# Recognition of a polyketide cyclase family protein by a nanobody

The target was an Actinomycetota protein annotated as "polyketide cyclase / dehydrase and lipid transport", or possibly one domain of it.

Target sequence: MSTIQVADQTFVAAQPVRVGAAVAAPNRWRQWWPDLSLEVREDRAEQGIRWAVSGALTGTMEVWLEPALDGVILHYFLHAEPTGAFDSRKVLELNRIRRVAGKKMSFEIKGELEAGRKPGEPVG

Starting nanobody, numbered sequentially along the chain: QVQLQESGGGLVQAGGSLRLSCAASGSTSSIVIMGWYRQAPGKEREFVATIFRDGIADYADSVKGRFTISRDNAKNTVYLQMNSLKPEDTAVYYCAVAAPRGGGGRGLDNYWGQGTQVTVSS

All structures and effects described here were predicted by computation, and none was measured by experiment.

## The CDRs facing target F11 and E66 to L69

The first variant carried N110G in the binder's CDR3, where the asparagine had rested against target L69 and hydrogen-bonded to its backbone. The substitution was predicted to destabilize the complex, and the starting nanobody remained the best design so far. Glycine made no lasting contact with the target. Binder E46 gained a hydrogen bond to the backbone of target G120, and binder F47 reached target A13, but these apparently did not make up for the lost hold on L69.

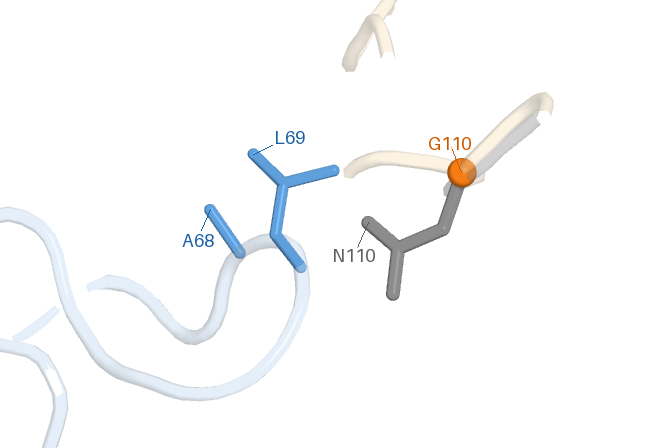
N110G beside target A68 and L69, with the old side chain in gray, the new residue in orange and target residues in blue. Throughout, dashed lines are the polar contacts of just the one model drawn; the text follows the consensus of the predictions, so the two can differ.

Nearby in CDR3, L108Y replaced a leucine that lay against target E66. Predicted affinity decreased. The tyrosine hydrogen-bonded to E66 and also touched target A68 and I73, so the contacts alone did not explain the loss.

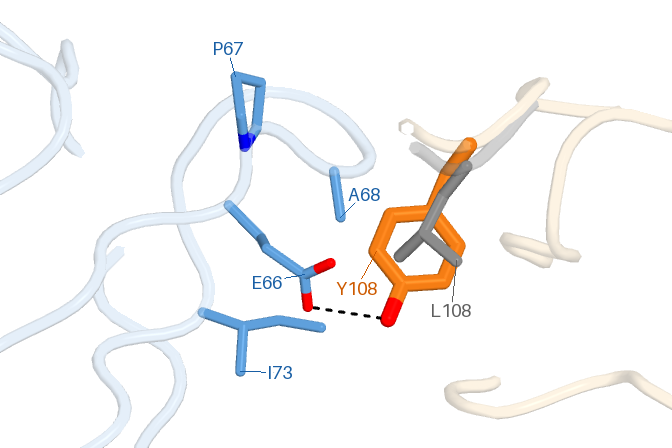
L108Y with target E66, P67, A68 and I73.

In CDR1, I33Y changed an isoleucine that touched both F11 and L69 of the target. This variant was far inferior by the score, and it could not be placed reliably on the target. The space between those two hydrophobic residues may have been too small for a tyrosine ring.

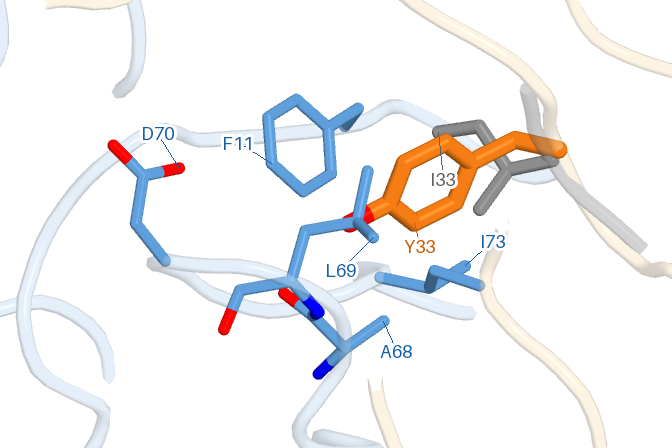
I33Y laid onto the earlier design's pose, with target F11, A68, L69, D70 and I73.

L108F/N110D altered both the leucine against target E66 and the asparagine bonded to the backbone of target L69. The pair was predicted to diminish binding greatly, and no dependable binding mode emerged. Aspartate lacks the hydrogen-bond donor of asparagine and would bring negative charge near target D70, although the larger phenylalanine could also have been responsible.

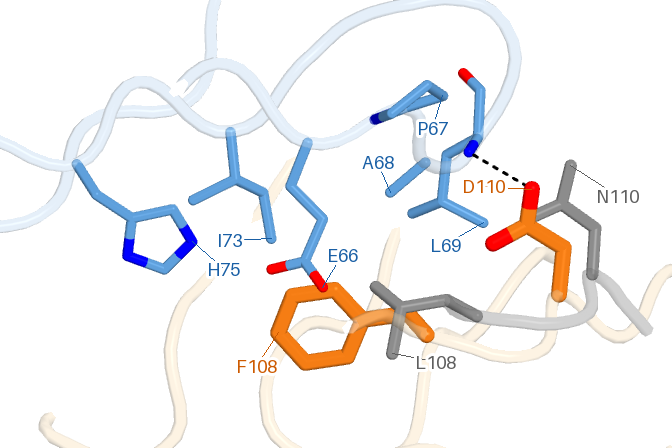
L108F/N110D with target E66, P67, A68, L69, I73 and H75.

F52L/N110T paired another substitution of that asparagine with one in CDR2, where binder F52 had covered the target's strand residues Q9, T10, F11 and I73. The variant was inferior to the starting design by the score. Threonine preserved the hydrogen bond and packing with target L69, whereas leucine only grazed target Q9. The nanobody shifted, separating binder E44 from target G120 and binder A98 from target L69. Loss of the broad aromatic face seemed the likelier cause, though neither substitution was tested alone.

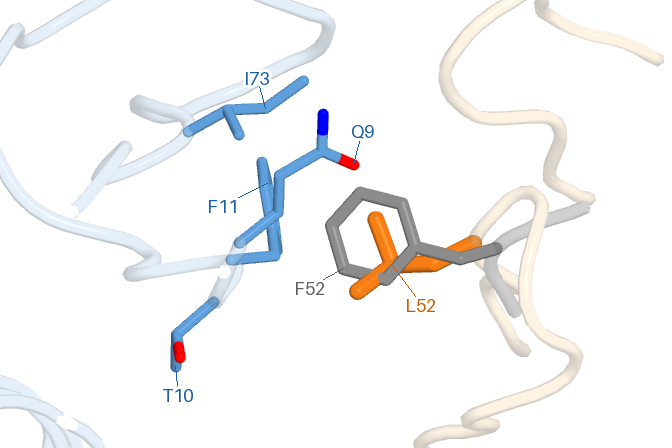
The F52L substitution with target Q9, T10, F11 and I73.

With N110Y, an aromatic side chain took the place of the amide at target L69. Predicted affinity decreased sharply, and the modelled complex had no well-defined arrangement. Taken with the glycine result, this suggested that the site suited a compact side chain able to hydrogen-bond to the target backbone.

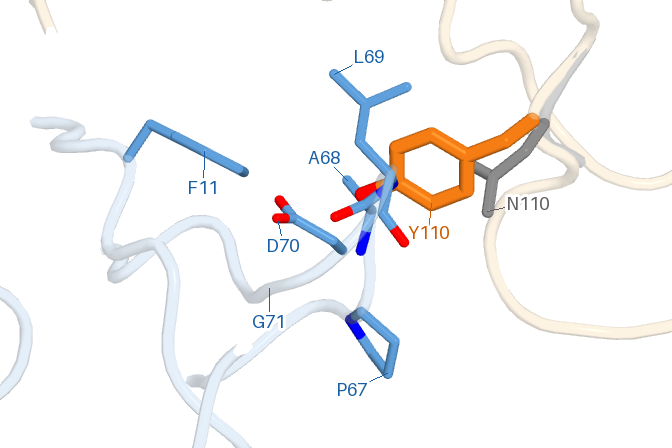
N110Y superimposed on the earlier design's pose, with target F11 and P67 through G71.

I33W/F52Y enlarged two binder residues that shared target F11, the first also touching target L69 and the second target Q9, T10 and I73. The combination was predicted to destabilize the complex severely, leaving its geometry uncertain. Crowding by tryptophan would agree with the I33Y result, but the effect of the added hydroxyl at binder position 52 could not be separated from it.

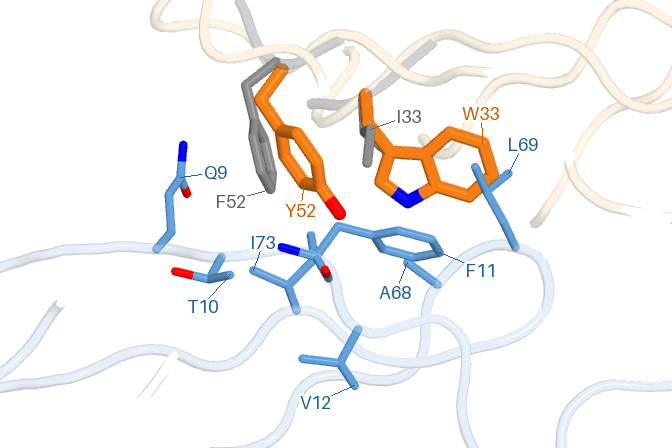
I33W/F52Y laid onto the earlier design's pose, with target Q9 through V12, A68, L69 and I73.

## The flanks at target K110 and E66

D58N removed the charge from a CDR2 aspartate that formed a salt bridge with target K110 but also sat near the like charge of target E114. Predicted affinity was essentially unchanged, and the substitution was not kept. The asparagine leaned on target F11, while binder F47 gained contact with target A13. Attraction and repulsion may have roughly cancelled for the aspartate, making its salt bridge worth little overall.

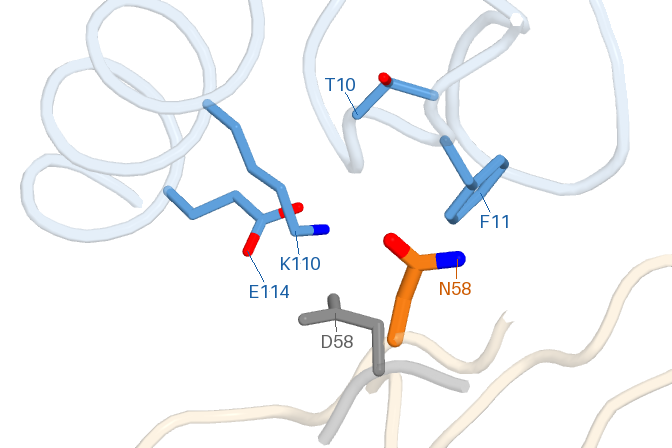
D58N with target T10, F11, K110 and E114.

L108I exchanged the CDR3 leucine at target E66 for its isomer. It was predicted to diminish binding markedly. Isoleucine still touched E66 and added target A68, and binder I33 reached target I73, so no lost contact accounted for the result. Branching at the beta carbon restricts the backbone and might have been awkward for this loop.

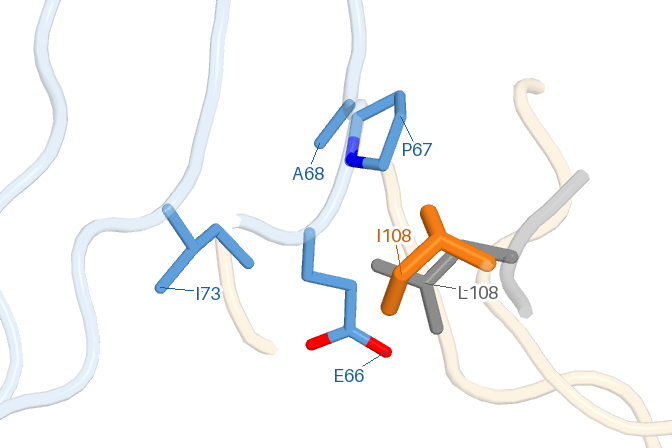
L108I with target E66, P67, A68 and I73.

I56N/D58F changed two CDR2 residues, an isoleucine without a persistent target contact and the aspartate near target K110 and E114. This variant was predicted to stabilize the complex and became the best design so far, carrying both substitutions forward. Binder N56 hydrogen-bonded to the backbone of target Q9, and binder F47 again met target A13. The new phenylalanine nestled among target T10, F11, F107 and K110, spanning strand and helix. Two aromatic rings and the aliphatic stem of a lysine plausibly suited it better than they had a carboxylate, although the gain could be assigned only to the pair.

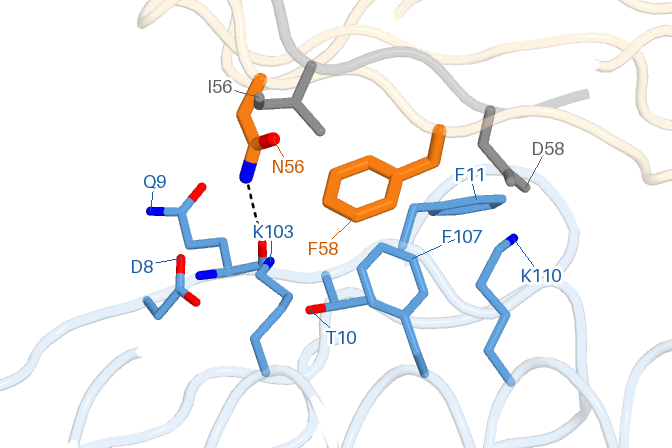
I56N/D58F with target D8 through F11, K103, F107 and K110.

## The CDR3 loop and the target's strands

R106P replaced a CDR3 arginine that had no regular partner on the target. The variant was level with the I56N/D58F design by the score and was not adopted. Proline likewise stayed off the target, suggesting that neither charge nor flexibility mattered much at this position.

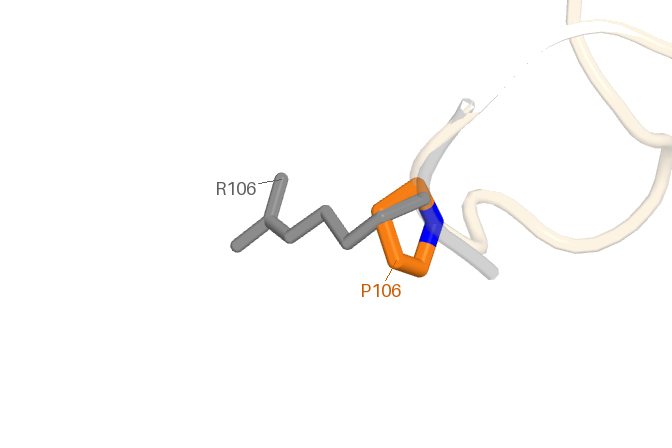
R106P, with no target residue near enough to be drawn.

F52D put a carboxylate in place of the CDR2 ring that lay across target Q9, T10, F11 and I73. Predicted affinity decreased steeply, and no trustworthy placement was found. A short, charged side chain probably could not cover this partly hydrophobic surface and would be costly to bury against it.

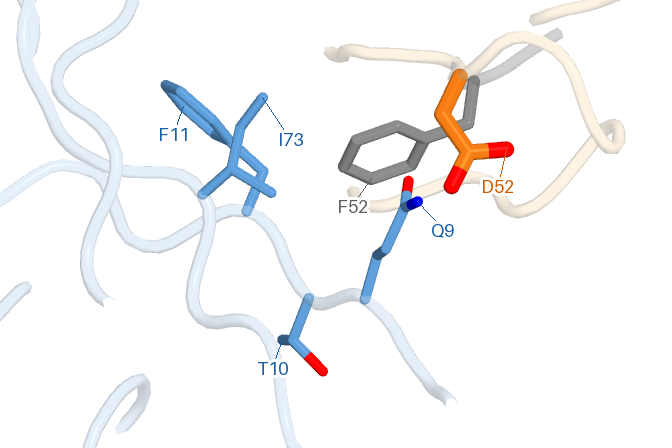
F52D superimposed on the earlier design's pose, with target Q9, T10, F11 and I73.

F58Y/A98T added a hydroxyl to the ring lodged among target T10, F11, F107 and K110, and enlarged a CDR3 alanine that touched target L69. By the score, it was far inferior to the best design so far. Its position on the target was unresolved. Either substitution might have forced extra bulk and a polar group into a snug site.

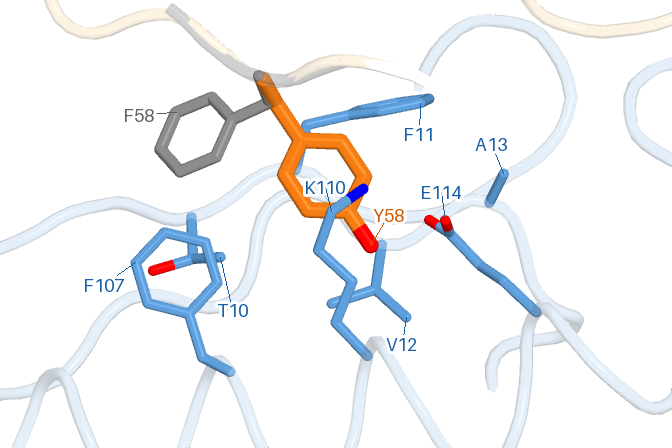
The F58Y substitution laid onto the earlier design's pose, with target T10 through A13, F107, K110 and E114.

L108V shortened the CDR3 side chain that met target E66. It was predicted to diminish binding. Valine touched target A68 instead, and binder N56 lost its hydrogen bond to target Q9. With tyrosine, isoleucine and valine each falling short, the particular shape of leucine appeared to matter more than size or hydrophobicity alone.

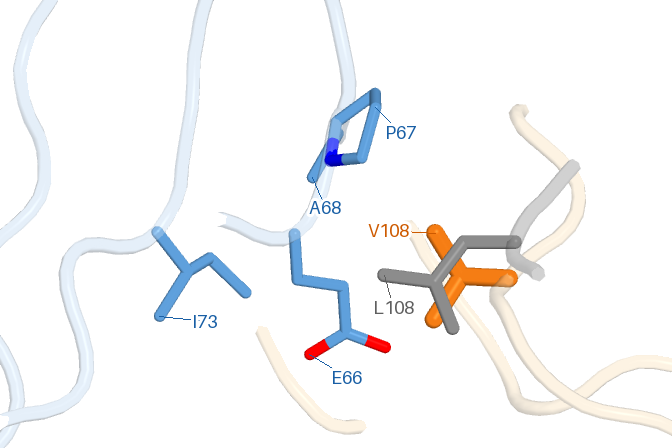
L108V with target E66, P67, A68 and I73.

P100K replaced a CDR3 proline that made no sustained contact with the target. The substitution was predicted to boost binding, and it joined I56N/D58F in the best design so far. The lysine had no steady target partner either. Binder A98 gained contact with target A68, while binder F52 drew away from target T10 and F11 and binder N56 gave up its bond to target Q9. These changes offered no clear explanation. Removing proline may have let the loop settle differently, or the positive charge may have complemented the acidic region around target E66 from a distance.

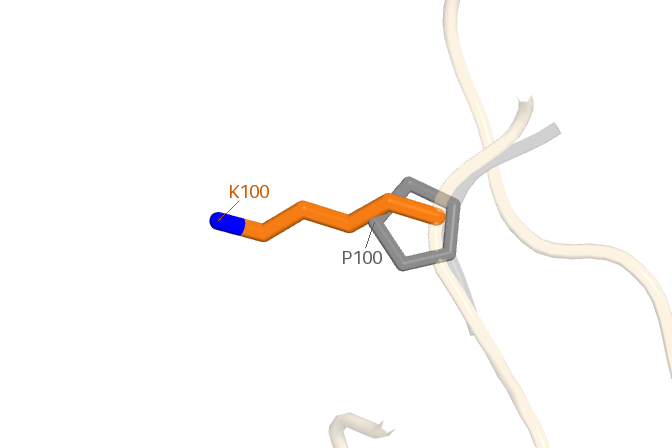
P100K, with no target residue close enough to appear.

## Binder side chains over target F11, E66 and L69

T50F/L108M changed a CDR2 threonine that touched target F11, together with the leucine at target E66. Relative to I56N/D58F/P100K, it was predicted to destabilize the complex greatly. Phenylalanine contacted target F11 and L69, and methionine contacted target E66 and A68. Binder K100 formed a salt bridge with target E66, and binder N56 regained its bond to target Q9. However, the binder's framework residues E44 and E46 lost their hydrogen bonds to the backbone of target G120, and binder A98 left target A68. Added bulk may have tilted the nanobody away from that target loop, though the two substitutions were not assessed separately.

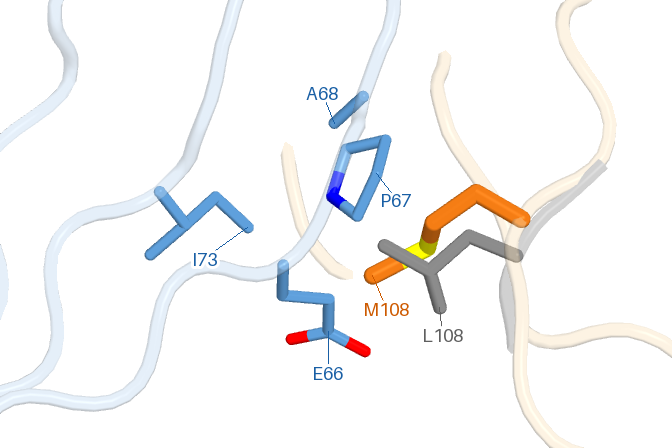
The L108M substitution with target E66, P67, A68 and I73.

A96M/A98V enlarged two CDR3 alanines, both touching target L69 and the second also target A68. Predicted affinity decreased drastically, and the complex could not be modelled with confidence. The small methyl groups probably left a hollow for L69 that one or both larger side chains obstructed.

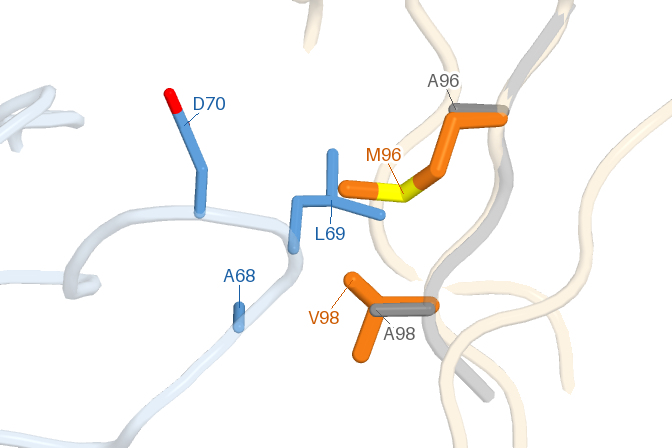
A96M/A98V laid onto the earlier design's pose, with target A68, L69 and D70.

## The interface as a whole

The best design overall was I56N/D58F/P100K. It was far superior to the starting nanobody by the score, and its interface was predicted with confidence.

Final sequence: QVQLQESGGGLVQAGGSLRLSCAASGSTSSIVIMGWYRQAPGKEREFVATIFRDGNAFYADSVKGRFTISRDNAKNTVYLQMNSLKPEDTAVYYCAVAAKRGGGGRGLDNYWGQGTQVTVSS

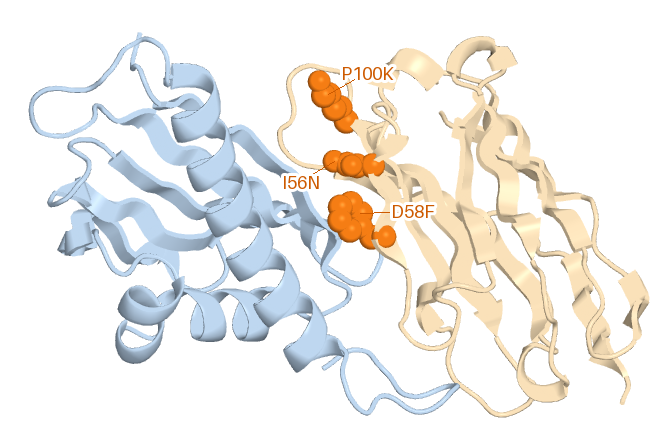
The whole final complex, with the target in pale blue, the binder in pale orange and the side chains that differ from the start as orange spheres.

The predictions favored a binder that fitted closely around two hydrophobic target residues, F11 and L69. Target F11 was surrounded by binder I33, F47, T50 and F58, with F58 extending to target F107 and K110 and the backbone of binder Y59 hydrogen-bonding to that lysine. Beside them, phenylalanine was preferred at binder position 52, over target Q9 and I73. Target L69 was held by binder Y37, the small A96 and A98, and the compact, hydrogen-bonding N110. At the edges, binder Y37 bonded to target D70, binder E44 and E46 bonded to the backbone of target G120, and binder L108 rested on target E66.

The predictions disfavored large rings at binder positions 33 and 110, glycine at 110, loss of the ring at 52 and every replacement tried for L108. Added bulk at 50, 96 or 98 and a hydroxyl on F58 also fared poorly, although only in paired substitutions. What they favored was to preserve the close fit around target F11 and L69, to combine phenylalanine at binder position 58 with asparagine at 56, and to have lysine rather than proline at 100.